# Nanobody edits against a bacterial CULT domain-containing protein

Target, a bacterial CULT domain-containing protein: MHTKRGSFCAGAGGNGKNAFHCFFCGLAITSSDRFTTISHSNIHCFTNPSGLRCEIYTFSSCPGAIPYGQPTDEHSWFPEFRWSLALCRQCKNHLGWHYTSISKLSKPRGFWGLLSYHLRTR

Starting nanobody (both chains numbered sequentially): DVQLVESGGGLVQPGGSLRLSCAASGRTLSTYAMGWFRQAPGKEREFVVAILPDGSTSDAVSLEGRFTISRDNAKNTVYLQINSLRPEDTAVYYCASGHLLYYPSGRVVFTVRYWGQGTLVTVSS

Here is the predicted structure of the unmutated complex.
């Protein structure tokens, strides 16, 4: 049964995998069975220098996204990884970042960090 | 293809106000960021302001909030309200559609896919 403040909410332990769609055009981007743990979590919150708060889900694969640009470690929120932009494959809106490991020996070799507010379920 | 047609430019006096319009073809506003750029004589084209399909906006900090973007989805049209006009605002104003890219450094870049033809704004006494 549901509860008070901080109470149980839909989606926390759902009854199946959830598809994540592009907020802007509805293309299926990835799904909850592709969550991957980076630094002990699949959810990360960062604030960039301009004060913008970024809540990021991390995924092992995102078939509906495409990386854009040369990977760089400048201002990377994940120090062992370089980032490139991640765009929706269909509408090209910015969804987040694709990360690739700096070290050839590190695991994972890559992952996707997508902005939660640029995705929607169903 | 997207077509963008600006209108509303003209001659105004310093301190005045002007509203530019950009009519877009098709269903552009529901998918693309829309924005305004300007190019003053002898200068490079510069970003002014943009609006995303979700209604959020981003503007050039140097413009001190004098430039406000809005949209009317039913008319497939975006607007630029320019207040407290100054002589340095004299430029050709371009409507654009494309995508906003947010960088971890805090930098925001408008990647333009389609340009309008431009409308001239002249601020002179």
């Amino acid at each position: 049964m549901h509860t008070k403040r901080g109470s149980f909410c839909a989606g926390a332990g759902g009854n199946g995998k959830n598809a994540f769609h592009c907020f802007f055009c509805g293309l299926a981007i990835t799904s909850s069975d592709r969550f991957t743990t980076i630094s002990h979590s699949n959810i990360h919150c960062f604030t960039n220098p301009s004060g913008l708060r970024c809540e990021i889900y991390t995924f092992s694969s995102c078939p509906g996204a495409i990386p854009y640009g040369q990977p760089t470690d400048e201002h990377s929120w994940f120090p062992e990884f370089r980032w490139s932009l991640a765009l929706c494959r269909q509408c090209k809106n910015h969804l987040g970042w694709h990360y690739t490991s700096i070290s050839k020996l590190s695991k994972p070799r890559g992952f996707w960090g997508l902005l939660s507010y640029h995705l929607r379920t169903r | 293809d997207v077509q963008l047609v600006e209108s509303g430019g003209g001659l105004v006096q310093p301190g005045g106000s002007l509203r530019l319009s950009c009519a877009a073809s098709g269903r552009t506003l529901s998918t693309y960021a829309m924005g305004w750029f300007r190019q003053a004589p002898g200068k490079e084209r510069e970003f002014v302001v943009a609006i995303l399909p979700d209604g959020s906006t981003s503007d050039a900090v140097s413009l001190e909030g004098r430039f406000t973007i809005s949209r009317d989805n039913a008319k497939n049209t975006v607007y630029l309200q320019i207040n407290s006009l100054r002589p340095e605002d004299t430029a050709v104003y371009y409507c654009a559609s494309g995508h906003l890219l947010y960088y971890p450094s805090g930098r925001v870049v408008f990647t333009v896919r389609y340009w309008g033809q431009g409308t001239l704004v002249t601020v002179s006494s």

All structures and binding effects here were computed, not measured, so experiments might disagree.

## Round 1: Y102F

Binder Y102, in CDR3, packed against target L52 and H94 and made a backbone hydrogen bond to H94. Y102F left predicted affinity about unchanged, and the edit was not kept. The variant's pose was uncertain, but the result suggested that the hydroxyl added little.

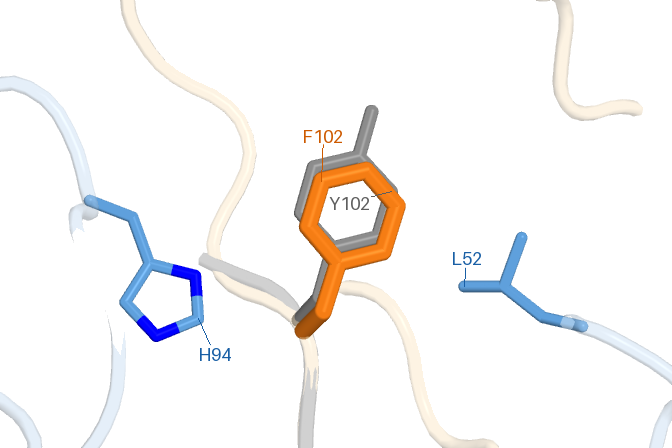
Y102F beside target L52 and H94, with the old side chain gray, the new one orange and target residues blue. Only one of the repeated predictions is pictured each time, with dashes for its possible hydrogen bonds; the discussion ignores those that don't recur across predictions.

## Round 2: Y103L

Binder Y103, in CDR3, lay against target W83 and L85. The short version for Y103L was weaker predicted binding. No reliable pose emerged; leucine may have covered this hydrophobic patch less well than an aromatic ring.

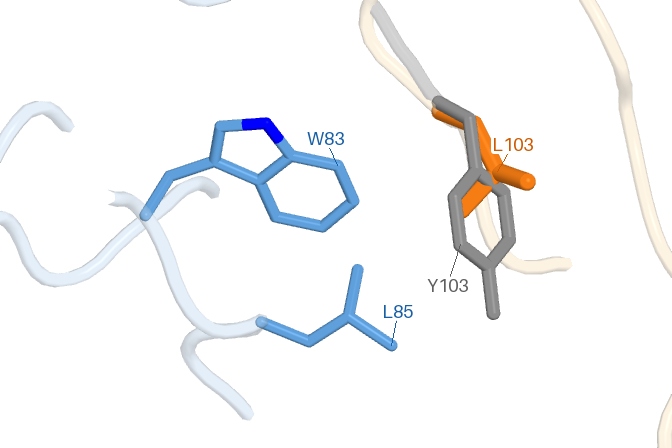
Y103L with target W83 and L85.

## Round 3: Y32I

Binder Y32, in CDR1, had no consistent contact with the target. For the Y32I variant, computed affinity declined. The pose was uncertain and the contacts offered no explanation, though the tyrosine may have supported the nanobody's own loops.

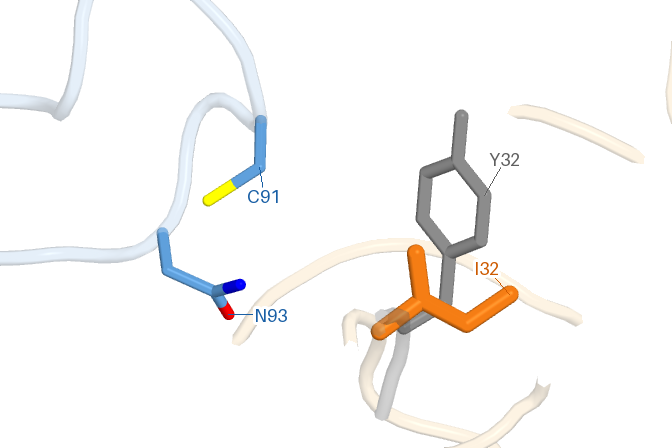
Y32I near target C91 and N93.

## Round 4: P53G

Binder P53, in CDR2, rested on target F24. With P53G in place, modelled binding was stronger, and this became the parent sequence. G53 only grazed target F23 and F24, while binder framework residue V61 gained contact with target M1. Removing the rigid proline ring may have let CDR2 settle differently.

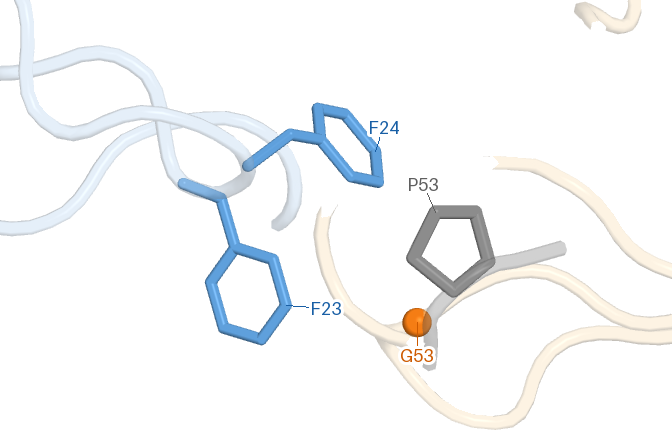
P53G with target F23 and F24.

## Round 5: T31I

Binder T31, in CDR1, made a backbone hydrogen bond to target N93. T31I was expected to improve recognition of the target and joined the parent sequence. I31 kept that bond, so the contacts did not explain the gain. A more hydrophobic side chain plausibly suited nearby target F24 and C91.

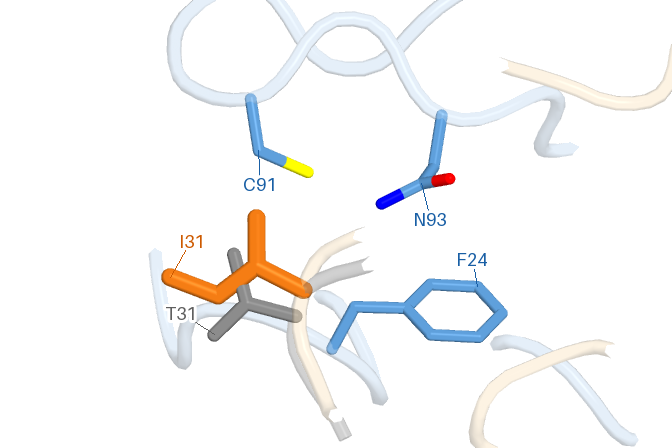
T31I with target F24, C91 and N93.

## Round 6: S105V

Binder S105, in CDR3, sat against target H75. S105V sharply lowered predicted affinity and was not kept. The variant could not be placed reliably; a branched, nonpolar side chain may have fitted poorly where the small serine had been.

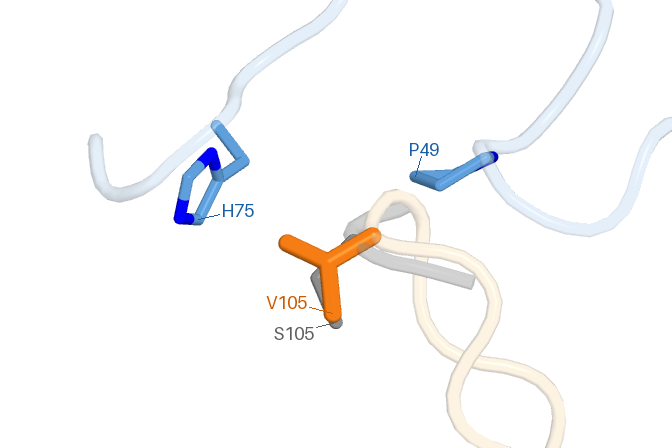
S105V with target P49 and H75.

## Round 7: L100S

Binder L100, in CDR3, only brushed target H94. For L100S, the prediction was much worse binding. No dependable pose was found. With so little direct contact to lose, the leucine may have mattered for holding CDR3 in shape.

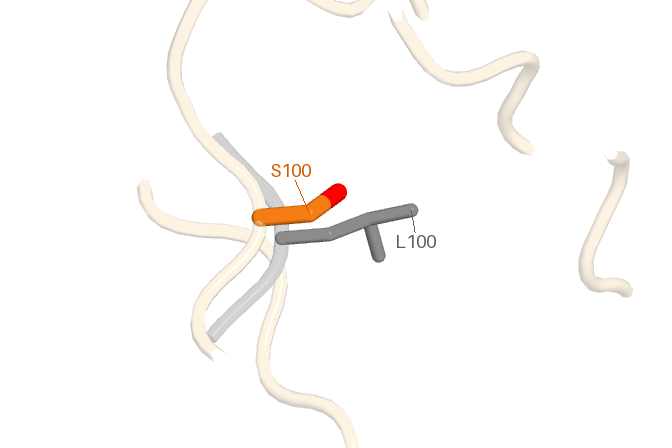
L100S, with no target residue close enough to be drawn.

## Round 8: G53S + H99F

Binder G53 in CDR2 grazed target F23 and F24, and binder H99 in CDR3 packed against target K92. For the G53S + H99F variant, computed affinity fell steeply. The pose was unresolved, and neither edit could be blamed alone. Serine could have restricted CDR2, or phenylalanine could have suited the polar surroundings less well than histidine.

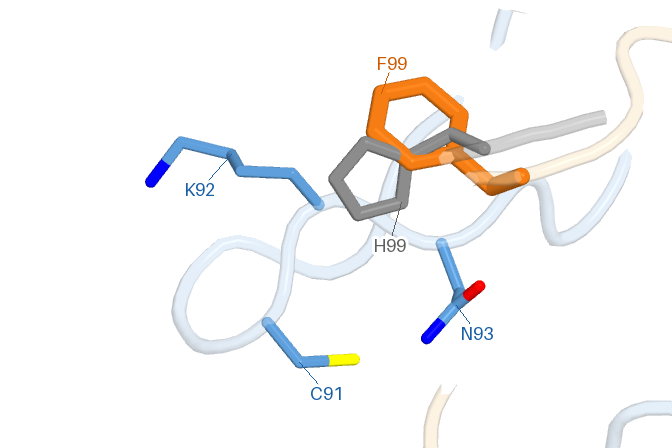
H99F with target C91, K92 and N93.

## Round 9: Y102V

In the parent sequence, binder Y102 packed against target H94 and made backbone hydrogen bonds to H94 and W97. With Y102V in place, modelled binding was far weaker. No trustworthy pose emerged. Since phenylalanine had been tolerated, the aromatic ring seemed to be the important feature.

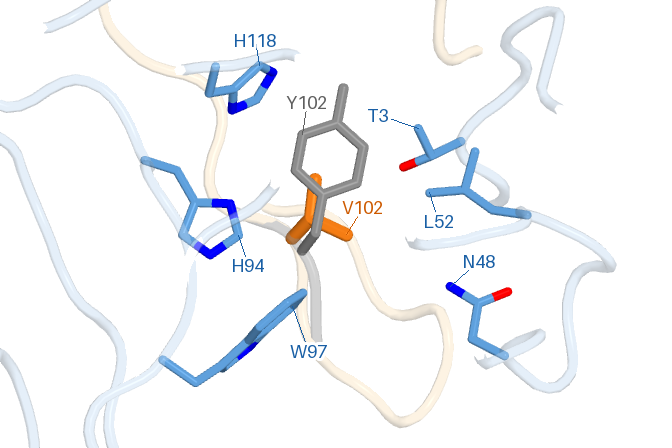
Y102V among target T3, N48, L52, H94, W97 and H118.

## Round 10: L100H

Binder L100 had only its marginal contact with target H94. L100H was expected to weaken recognition. H100 still just brushed H94, but contacts shifted elsewhere. Binder H99 and Y102 reached target N93 and H118, respectively, and binder R113 hydrogen-bonded to the target C91 backbone. Binder L52 lost target F24, and binder D54 lost target F23. These distant changes fitted a structural role for the leucine.

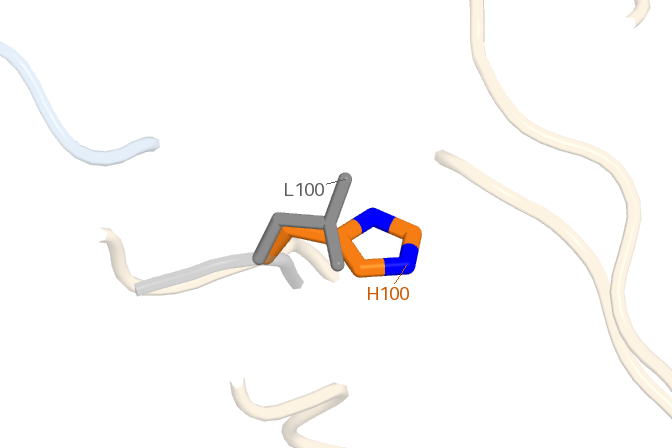
L100H, with no target residue near enough to be drawn.

## Round 11: L52Y

Binder L52, in CDR2, leaned on target F24. L52Y lowered predicted affinity. Y52 held no consistent target contact, although binder Y102 gained one with target H118. The large ring may have been unable to fit where leucine had.

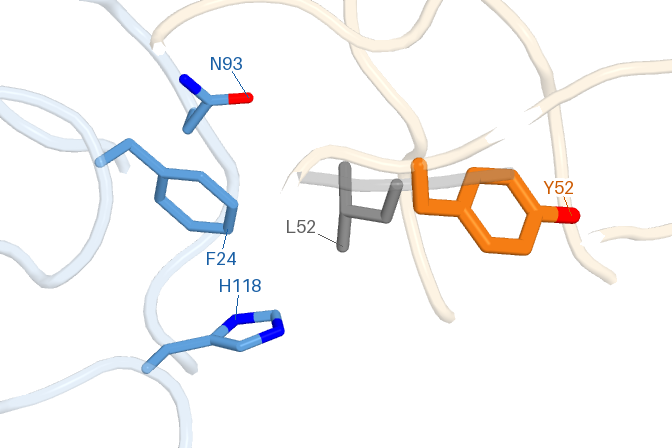
L52Y with target F24, N93 and H118.

## Round 12: L52M + Y102N

Binder L52 contacted target F24, while binder Y102 packed against target H94 and was hydrogen-bonded through the backbone to H94 and W97. In short, L52M + Y102N was predicted to bind much worse. M52 preserved the F24 contact, and binder Y103 picked up target L85. N102 kept the bond to H94 but lost the packing and the bond to W97. The missing ring was a plausible cause, though the edits were not separated.

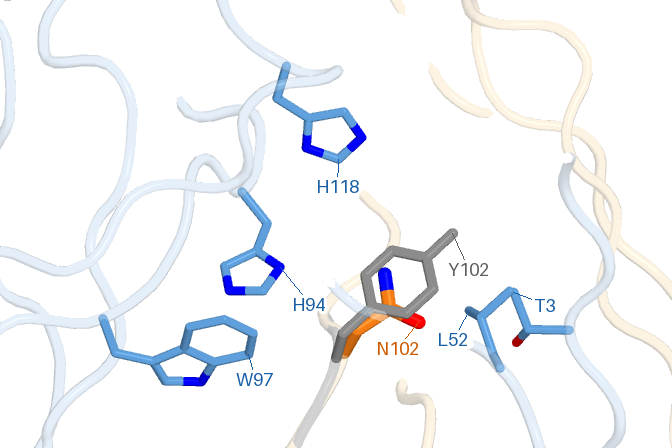
Y102N with target T3, L52, H94, W97 and H118.

## Round 13: S105Y

Binder S105 touched target H75. For the S105Y variant, computed affinity dropped heavily. Y105 reached target H75 and W83, binder S56 hydrogen-bonded to target R5, and binder Y103 met target L85. However, binder P104 lost H75. Together with the valine result, this suggested that extra bulk disturbed the seating of the loop.

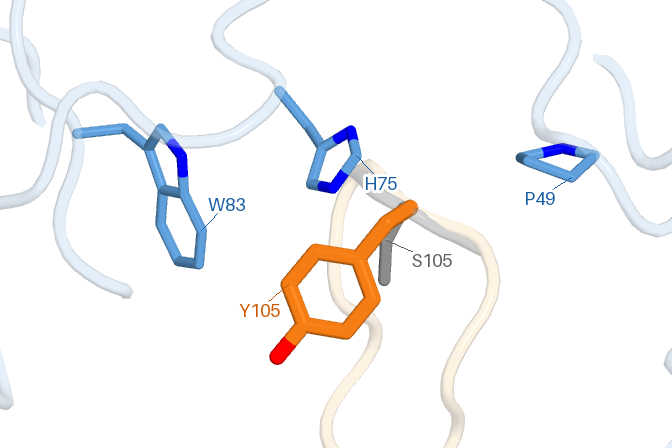
S105Y with target P49, H75 and W83.

## Round 14: L101R + Y102R

In CDR3, binder L101 packed against target L85, and binder Y102 had its contacts with target H94 and W97. With L101R + Y102R in place, modelled binding was much weaker than for the parent sequence. The pose was uncertain. Positive charges probably suited this largely hydrophobic surface near target K92 poorly, but each edit's share was unknown.

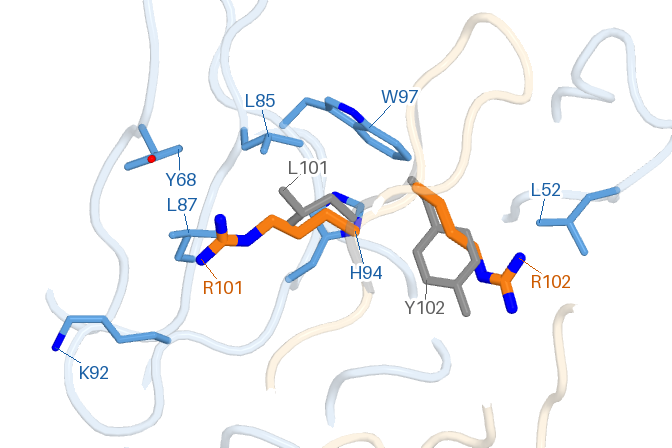
L101R + Y102R among target L52, Y68, L85, L87, K92, H94 and W97.

## Round 15: L52N + Y102F

Binder L52 again started against target F24, and binder Y102 at target H94 and W97. L52N + Y102F was expected to improve recognition greatly, and both edits entered the parent sequence.

N52 lightly touched target F24, N93 and H118. F102 kept the packing and backbone bond with H94, but not the bond to W97. Binder I31 gained target C25 and C91, and binder H99 gained target N93. A compact polar residue at 52 may have let the loops seat more closely. Y102F alone had been neutral, but in an earlier sequence, and L52N was never tried alone, so the credit belonged to the pair.

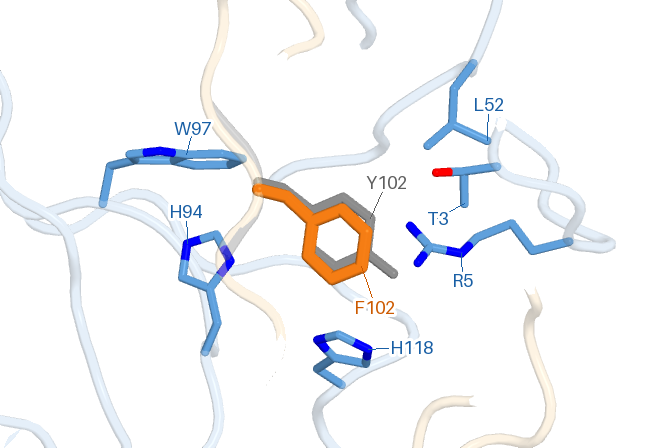
Y102F with target T3, R5, L52, H94, W97 and H118.

## Round 16: D54N

Binder D54, in CDR2, packed against target F23 and F24 and hydrogen-bonded to target H118. D54N kept predicted affinity about level and was not adopted. N54 retained the packing without the hydrogen bond, while binder N52 settled onto F24 and binder F102 onto H118. The negative charge appeared dispensable.

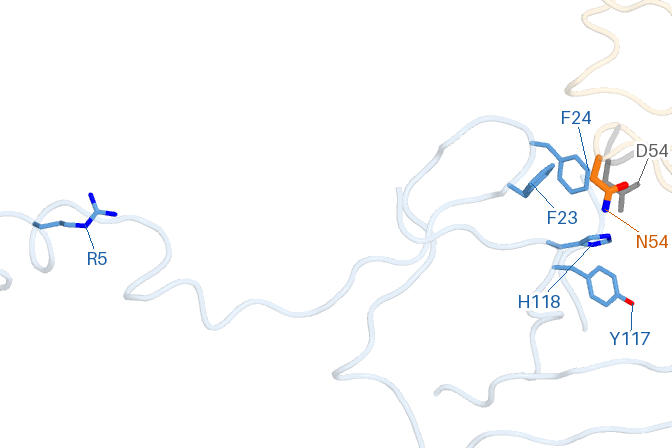
D54N with target R5, F23, F24, Y117 and H118.

## Round 17: D54S

Binder D54 still had its contacts with target F23, F24 and H118. The forecast for D54S was much worse binding. S54 touched both phenylalanines but made no bond to H118. Binder H99 gained a hydrogen bond to target N93, while binder I31 lost target F24 and C25. Asparagine had also given up the H118 bond without penalty, so serine's smaller size was the likelier cause.

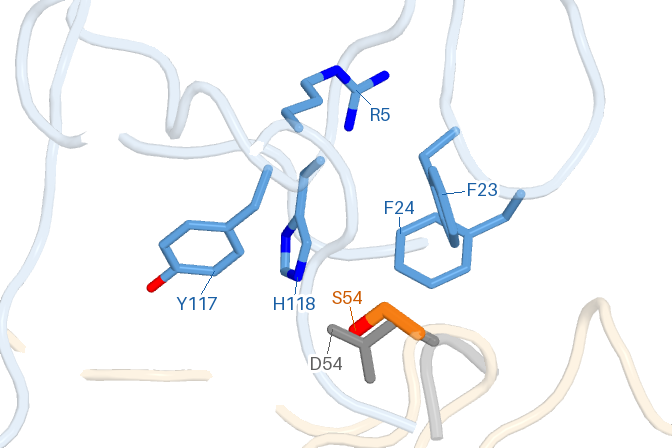
D54S with target R5, F23, F24, Y117 and H118.

## Best design and what the predictions favor

The best design came from round 15 and carried T31I + L52N + P53G + Y102F. It was predicted to bind far better than the starting nanobody, and its interface was modelled with confidence.

Final sequence: DVQLVESGGGLVQPGGSLRLSCAASGRTLSIYAMGWFRQAPGKEREFVVAINGDGSTSDAVSLEGRFTISRDNAKNTVYLQINSLRPEDTAVYYCASGHLLFYPSGRVVFTVRYWGQGTLVTVSS

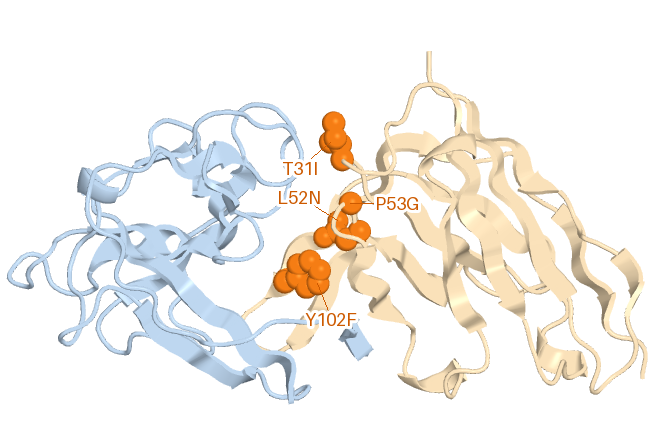
The final complex, with the target pale blue, the binder pale orange and the side chains that differ from the start as orange spheres.

Binder CDR3 carried much of the interface. H99 contacted target C91, K92 and N93; L101 met L85; F102 met H94; and Y103 met W83. Binder P104, never edited, nestled among target H75, W77, W83 and W97. Binder T57 and D59, also unedited, formed backbone hydrogen bonds with target K4 and H2, respectively.

In CDR3, the predictions favored aromatic rings at 102 and 103, a small serine at 105 and leucine at 100. In CDR1, they favored hydrophobic isoleucine at 31, against target F24, C25 and C91. In CDR2, they favored glycine at 53, asparagine at 52 together with F102, and aspartate or asparagine at 54, against target F23 and F24.

They argued against added bulk at binder 52 or 105, serine at 54 and paired arginines at 101 and 102. They also favored retaining binder Y32 and L100, whose replacement weakened modelled binding even though they had little or no contact with the target.